User: The target is a DUF2383 domain-containing protein from Gemmataceae: MQKTAKNCDVDALNQLLKGEISAVETYEQAIEKFAGKPGASDLRRIRDEHVHAVSTLKHRVTQFGGEPTTSSGTWGTFAGAVTGTAKVIGPDTVISALKKGEEHGISEYEAAIANADVNQECKVMFRSEFLPNCRRHITELEGLAKS
The starting minibinder is: MDHTEVISRMLRELPGPLAERLAEIMLRVLEEMEPSDDPEEREEQRAMKRTVRRELARLRRERRAQ

In silico complex, binder last:
């Protein structure tokens, strides 16, 4: 009987999880700004994809014997509050902030892929699902800004 | 890329007047946030404040030079 799966850098996975929790919170604030406006359904769909990433990363952290973070931390509190307040400035500012968050997420997934201590099965998932999702979100956000 | 770099890049990619207003919002949010009990989170809060203050000062100087 095989005793264990290969270990994985749980702290690296938790850093990604923290970022995804932050993304969910930030999109929730943005959706409030767009309530009843064009683009709200697109933002909800993107938020739901980040919710899926949260669920998946929690499972992976647990799978490798770690404790999944439940908090977005300082960044998540900051980003959510800024997005909620930035509604006063306008929707283009909110969209810019969301795009920058997605770019940060891409950077984090690329770092995890380059991390020798991250499990290869996780890296396959990042390359095939989560990175493409983040890139598509940027394209979708750019479409919202132009409409 | 760390969170202070995200802040800097976001502010530098927006038009100056918009970036200045956003930086003011960011600073207000950071000043109102409770200090974290976690030392690493608390240092992150301080680093973010320093970054926003620096960017806001730069944006104000650039506006005055126009």
């Amino acid at each position: 009987m095989q005793k264990t799966a290969k270990n994985c850098d749980v702290d690296a996975l938790n850093q990604l999880l923290k970022g995804e929790i932050s993304a969910v919170e930030t999109y929730e604030q943005a959706i409030e700004k767009f309530a009843g406006k064009p683009g709200a359904s697109d933002l909800r769909r993107i938020r739901d994809e980040h919710v899926h990433a949260v669920s998946t990363l929690k499972h992976r952290v647990t799978q490798f014997g770690g404790e999944p973070t439940t908090s977005s931390g300082t960044w998540g509190t900051f980003a959510g509050a800024v997005t909620g307040t930035a509604k006063v400035i306008g929707p283009d500012t909110v969209i810019s902030a969301l795009k920058k968050g997605e770019e940060h997420g891409i950077s984090e997934y690329e770092a995890a892929i380059a991390n020798a201590d991250v499990n290869q099965e996780c890296k396959v998932m990042f390359r095939s699902e989560f990175l493409p999702n983040c890139r598509r979100h940027i394209t979708e956000l750019e479409g919202l800004a132009k409409s | 890329m760390d969170h202070t770099e995200v802040i800097s890049r976001m502010l530098r990619e927006l038009p100056g007047p918009l970036a200045e207003r956003l930086a003011e919002i960011m600073l207000r949010v950071l000043e109102e946030m409770e200090p974290s009990d976690d030392p690493e989170e608390r240092e992150e809060q301080r680093a973010m404040k320093r970054t926003v203050r620096r960017e806001l000062a730069r944006l104000r100087r650039e506006r005055r030079a126009q």
How does it sit?

Model: Three helices meet a largely helical target surface. The binder's first helix lies against target W75, K100 and H104, and its second covers a hydrophobic strip including F78, V82 and I89. Its third reaches target T74, with binder E41 forming a salt bridge to K18. All structures and outcomes here are computed, with none measured experimentally. Each trial changes the best design so far, called the parent.

User: Binder L18, in the second helix, rests on target I89. What would L18V do to binding?

Model: It would likely improve it, and L18V enters the parent. Valine only grazes target I89 and T93, so the contacts don't explain the gain.

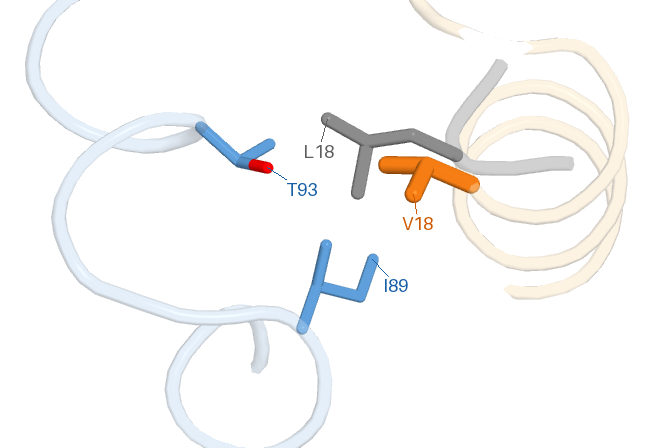
L18V beside target I89 and T93, with the old side chain gray, the new one orange and target residues blue. Here and below, any dashes link polar atoms that lie close in one sampled model; the discussion ignores those that don't recur across predictions.

User: Binder E44, in the third helix, brushes target T74 and W75. Is E44L likely to be harmful?

Model: No, likely neutral, so the parent stays. Leucine settles against target T74, but that contact apparently adds little.

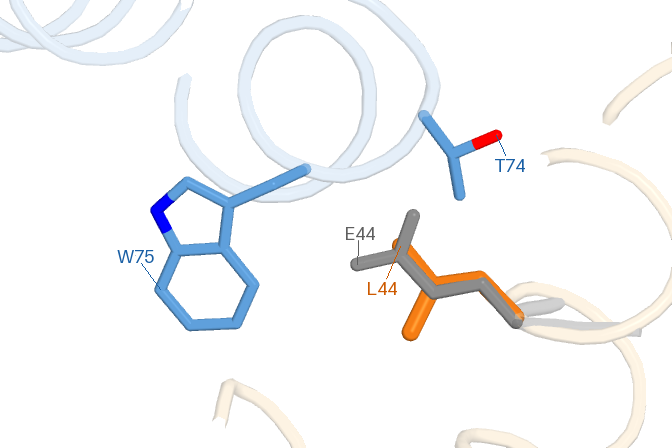
E44L with target T74 and W75.

User: Nearby, binder Q45 touches target T74, while T51 has no lasting contact. Does binding go down after Q45L/T51A?

Model: No, it is predicted to stay level, and neither change is kept. L45 still touches target T74, A51 stays clear, and binder M48 loses T74. Position 45 may not need a polar group.

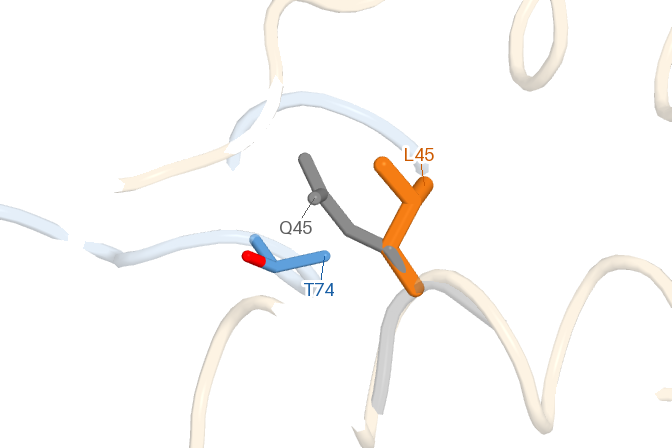
Q45L with target T74.

User: Binder M10 lies against target A97 and K100, and L30 against F78. Does M10S/L30D cost us anything?

Model: Yes, much of the predicted binding is lost. No reliable bound arrangement emerges. Shrinking one hydrophobic side chain and putting a charge beside an aromatic ring could each be responsible.

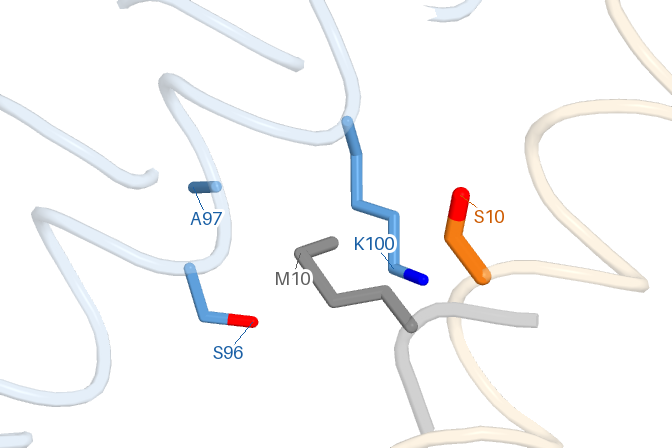
M10S with target S96, A97 and K100.

User: Binder M1 touches target E103 and H104, and M26 meets F78 and V82. Will M1Q/M26L engage the target more strongly?

Model: No, far less strongly, by prediction. The binder's placement becomes uncertain. Branched leucine may fit the strip less well than flexible methionine, though M1Q could also contribute.

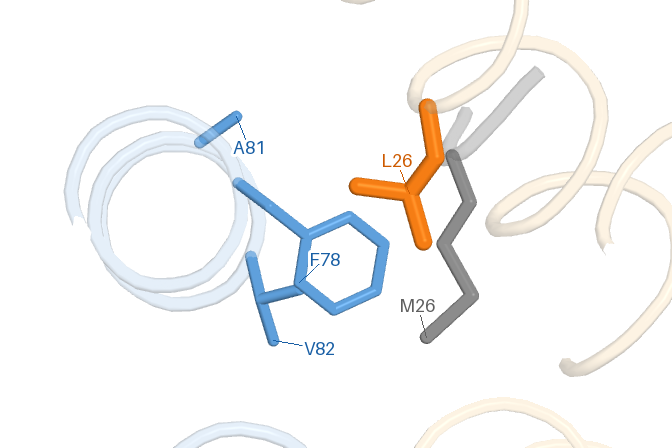
M26L with target F78, A81 and V82.

User: Binder H3 and V6 both contact target W75 and H104, with H3 hydrogen-bonding to H104. What would happen with H3L/V6Y?

Model: Binding would probably weaken sharply. L3 keeps both neighbors but cannot make that bond, and Y6 lies against target K100 instead. Binder I7 loses target W75, and M26 and V29 lose V82, suggesting that tyrosine's bulk shifts the binder.

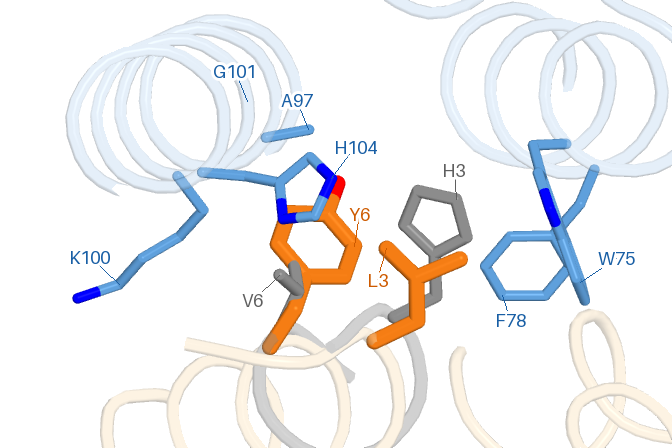
H3L/V6Y with target W75, F78, K100 and H104.

User: Binder E13 forms a salt bridge with target K100, and M48 touches T74, W75 and F78. Is E13P/M48L likely to hurt?

Model: Yes, it is likely harmful. The bridge disappears and L48 keeps only target W75, though binder R21 and E44 pick up contacts. Proline may also distort the first helix.

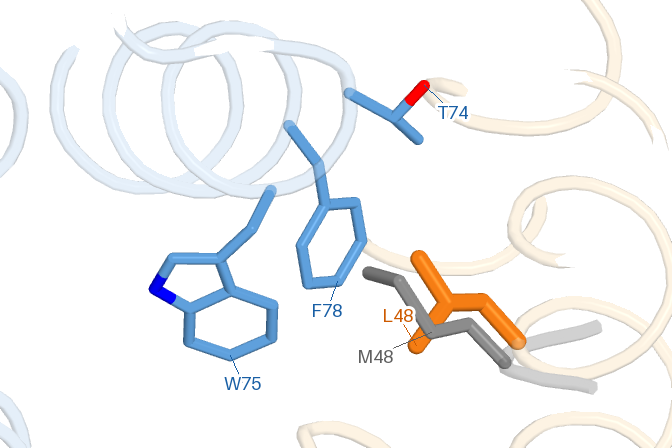
M48L with target T74, W75 and F78.

User: Binder M10 contacts target A97 and K100, and V29 sits on F78, A81 and V82. Does binding drop with M10T/V29A?

Model: Yes, it is expected to drop. Both smaller residues only skim the target, probably leaving gaps, and binder R9 comes near the similarly charged target K100.

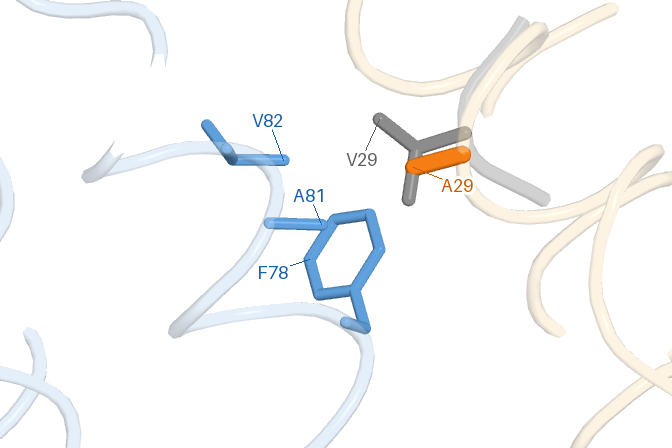
V29A with target F78, A81 and V82.

User: Binder V6 touches target W75 and H104, while M33, in a loop, covers T74, T77 and F78. Is there a cost to V6L/M33V?

Model: Yes, a large predicted loss. L6 adds target K100, but V33 makes no lasting contact, perhaps being too short. Binder M1 also loses its packing against target H104, and E41 its bridge to K18.

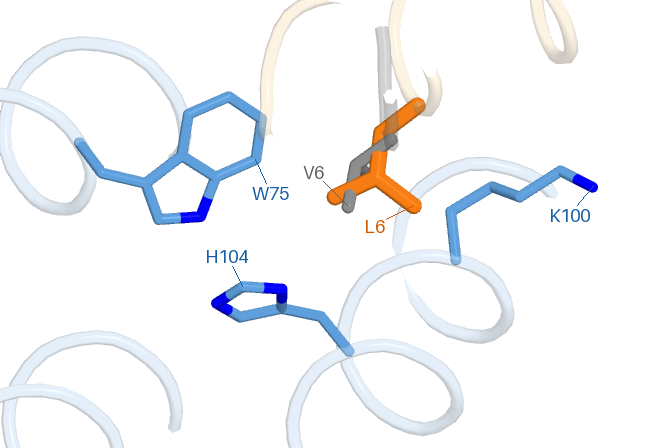
V6L with target W75, K100 and H104.

User: Will M33G alone, at that same contact with target T74, T77 and F78, give a stronger hold?

Model: No, the modelled hold is much weaker. Glycine loses those contacts and may loosen the loop. This single change shows that methionine matters here.

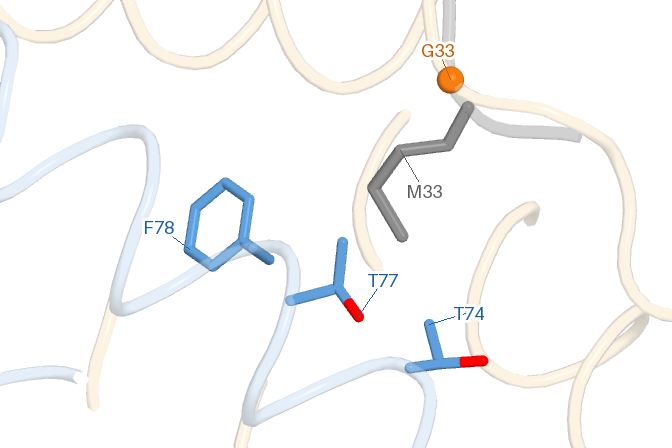
M33G with target T74, T77 and F78.

User: Binder D2 grazes target H104, and M10 rests on A97 and K100. Suppose D2S/M10L were introduced?

Model: Binding would likely improve, and both changes join the parent. S2 makes no lasting contact, while L10 adds target S96 to A97 and K100; binder M48 loses T74. Leucine may fill this spot better, but the two effects aren't separated.

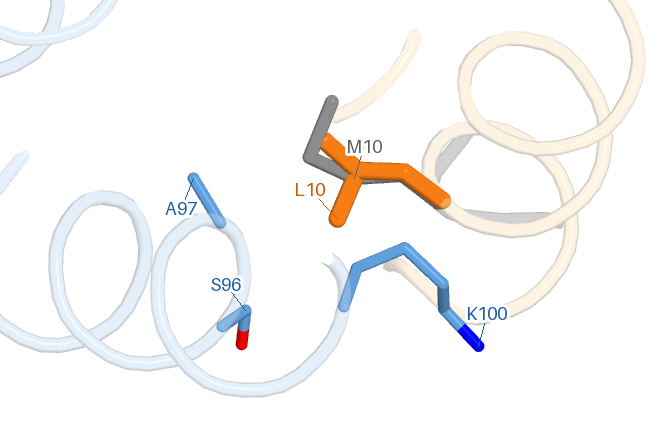
M10L with target S96, A97 and K100.

User: Binder H3 touches target W75 and H104, and I7 touches W75 and F78. Would H3N/I7W do harm?

Model: Yes, likely a great deal. N3 keeps only target W75, while W7 trades W75 for A79, V82 and A97. Binder E44 gains a hydrogen bond to target W75, but M1, V6 and R9 lose contacts, so the large ring may displace the first helix.

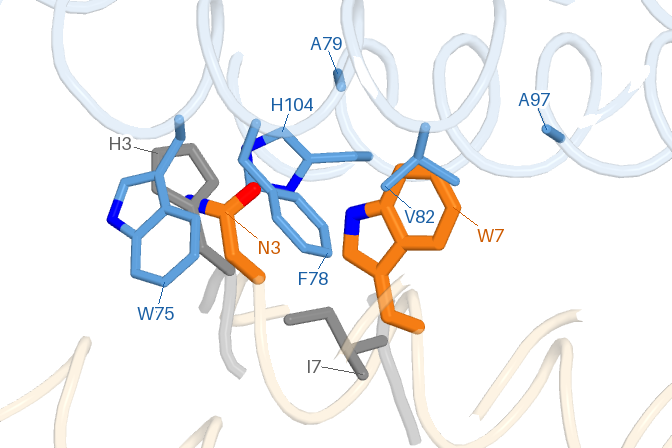
H3N/I7W with target W75, F78, V82 and H104.

User: Binder M1 lies on target E103 and H104, its backbone bonding to H104 and S107, and E13 pairs with K100. Does binding fall after M1K/E13R?

Model: Yes, it is predicted to fall steeply. K1 retains only the backbone bond to target H104. R13 puts positive charge beside target K99 and K100, plausibly causing repulsion that new contacts from binder I25 and E44 cannot offset.

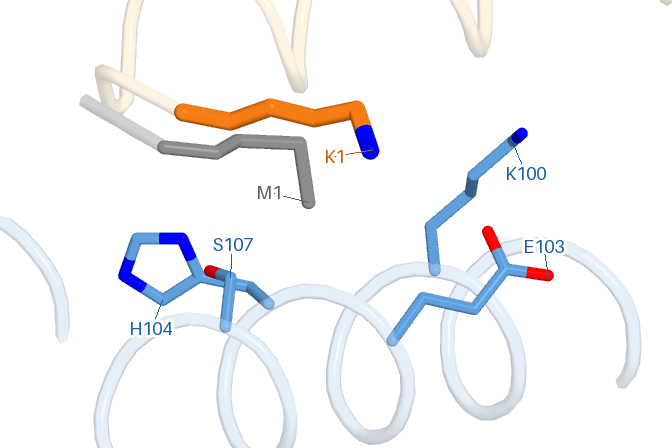
M1K with target K100, E103, H104 and S107.

User: Binder V6 contacts target W75, K100 and H104, and E44 brushes T74 and W75. Does V6T/E44L cost anything?

Model: No, it gains predicted binding, and both changes are carried forward. Threonine, about valine's size, keeps target W75 and K100 and hydrogen-bonds to H104. Binder L44 and E41 now nestle against target T74. E44L was neutral on an earlier parent, which suggests T6 matters more.

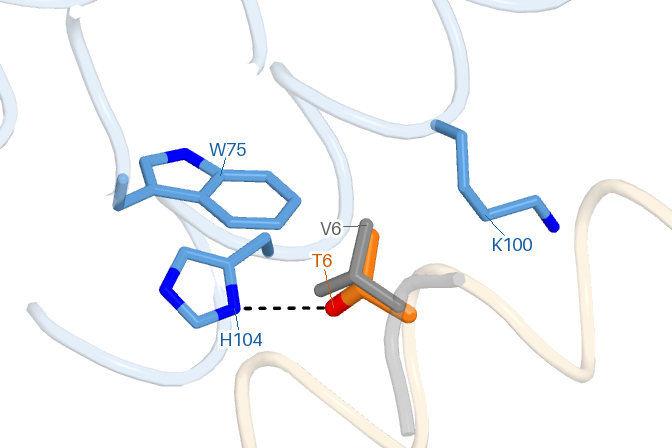
V6T with target W75, K100 and H104.

User: Binder L14, in a loop, grazes target S96, while E41 pairs with K18 and hydrogen-bonds to T74. Will L14V/E41R bind more strongly?

Model: No, much less strongly in the predictions. V14 still grazes target S96, but R41 loses the T74 bonds and brings positive charge near K18, the likelier cause. Binder R21 also leaves target I89.

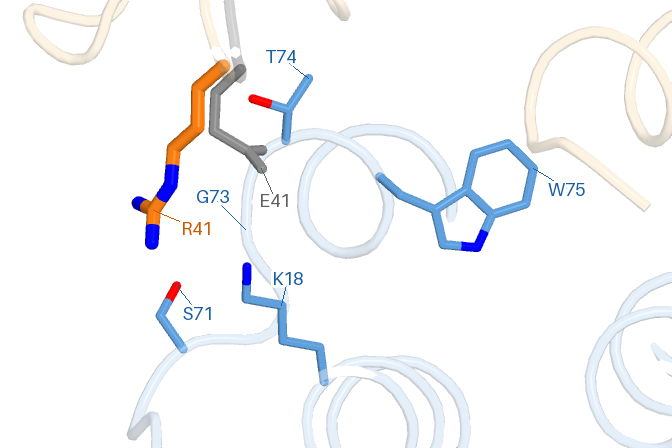
E41R with target K18, T74 and W75.

User: Binder E13 bridges to target K100 near E103, and M26 lies on F78 and V82. What would E13V/M26R do?

Model: Binding would probably weaken greatly. No dependable complex is predicted. Valine cannot form the bridge, and arginine would bring charge onto the hydrophobic strip; either could be responsible.

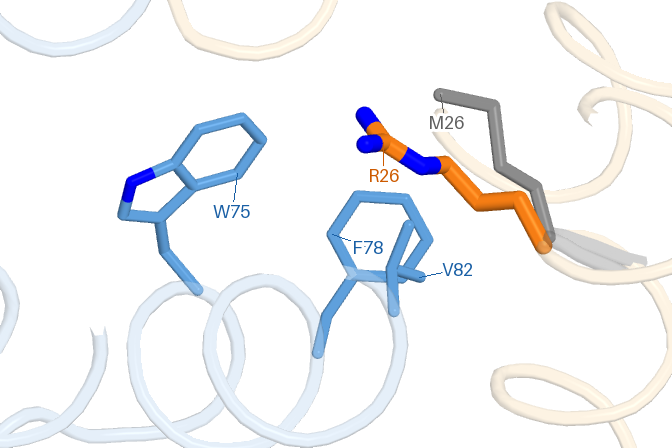
M26R, laid onto the parent's pose, with target W75, F78 and V82.

User: Binder L10 contacts target S96, A97 and K100, and Q45 touches T74. Is L10I/Q45E likely to be harmful?

Model: Yes, likely very harmful. I10 loses target S96 and E45 only skims T74, while binder E13 shifts from E103 onto K100. Branching next to the backbone may suit position 10 poorly, as with threonine, but these modest shifts don't fully explain the drop.

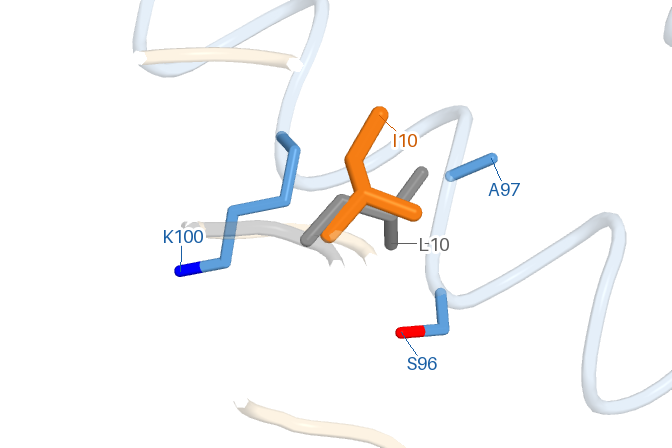
L10I with target S96, A97 and K100.

User: Which design comes out best, and what does this target want?

Model: The best carries D2S/V6T/M10L/L18V/E44L, with a confidently modelled interface and far better predicted binding than the start: MSHTETISRLLRELPGPVAERLAEIMLRVLEEMEPSDDPEERELQRAMKRTVRRELARLRRERRAQ

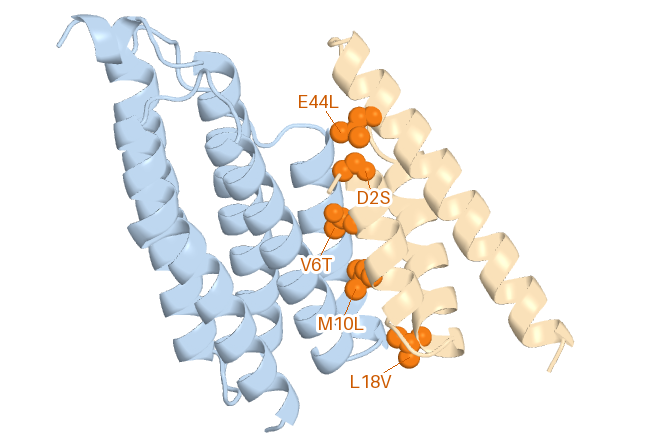
The final complex, target pale blue and binder pale orange, with side chains that differ from the start as orange spheres.

The predictions favor hydrophobic cover for target W75, F78 and V82, supplied by binder I7, M26, V29, L30 and M48, with long M33 reaching T74, T77 and F78. Around target H104 they favor binder M1, H3 and a small hydrogen-bonding residue at 6. Leucine suits binder position 10, against target S96, A97 and K100, and valine suits 18. Acidic binder E13 and E41 complement target K100 and K18, while position 44 accepts glutamate or leucine.

Apart from M33G, the losses come from paired changes, so individual blame is tentative. The predictions favor avoiding bulky rings at binder positions 6 and 7, shorter side chains at 10, 29 and 33, charge on the hydrophobic strip, and positive residues facing the target's lysines.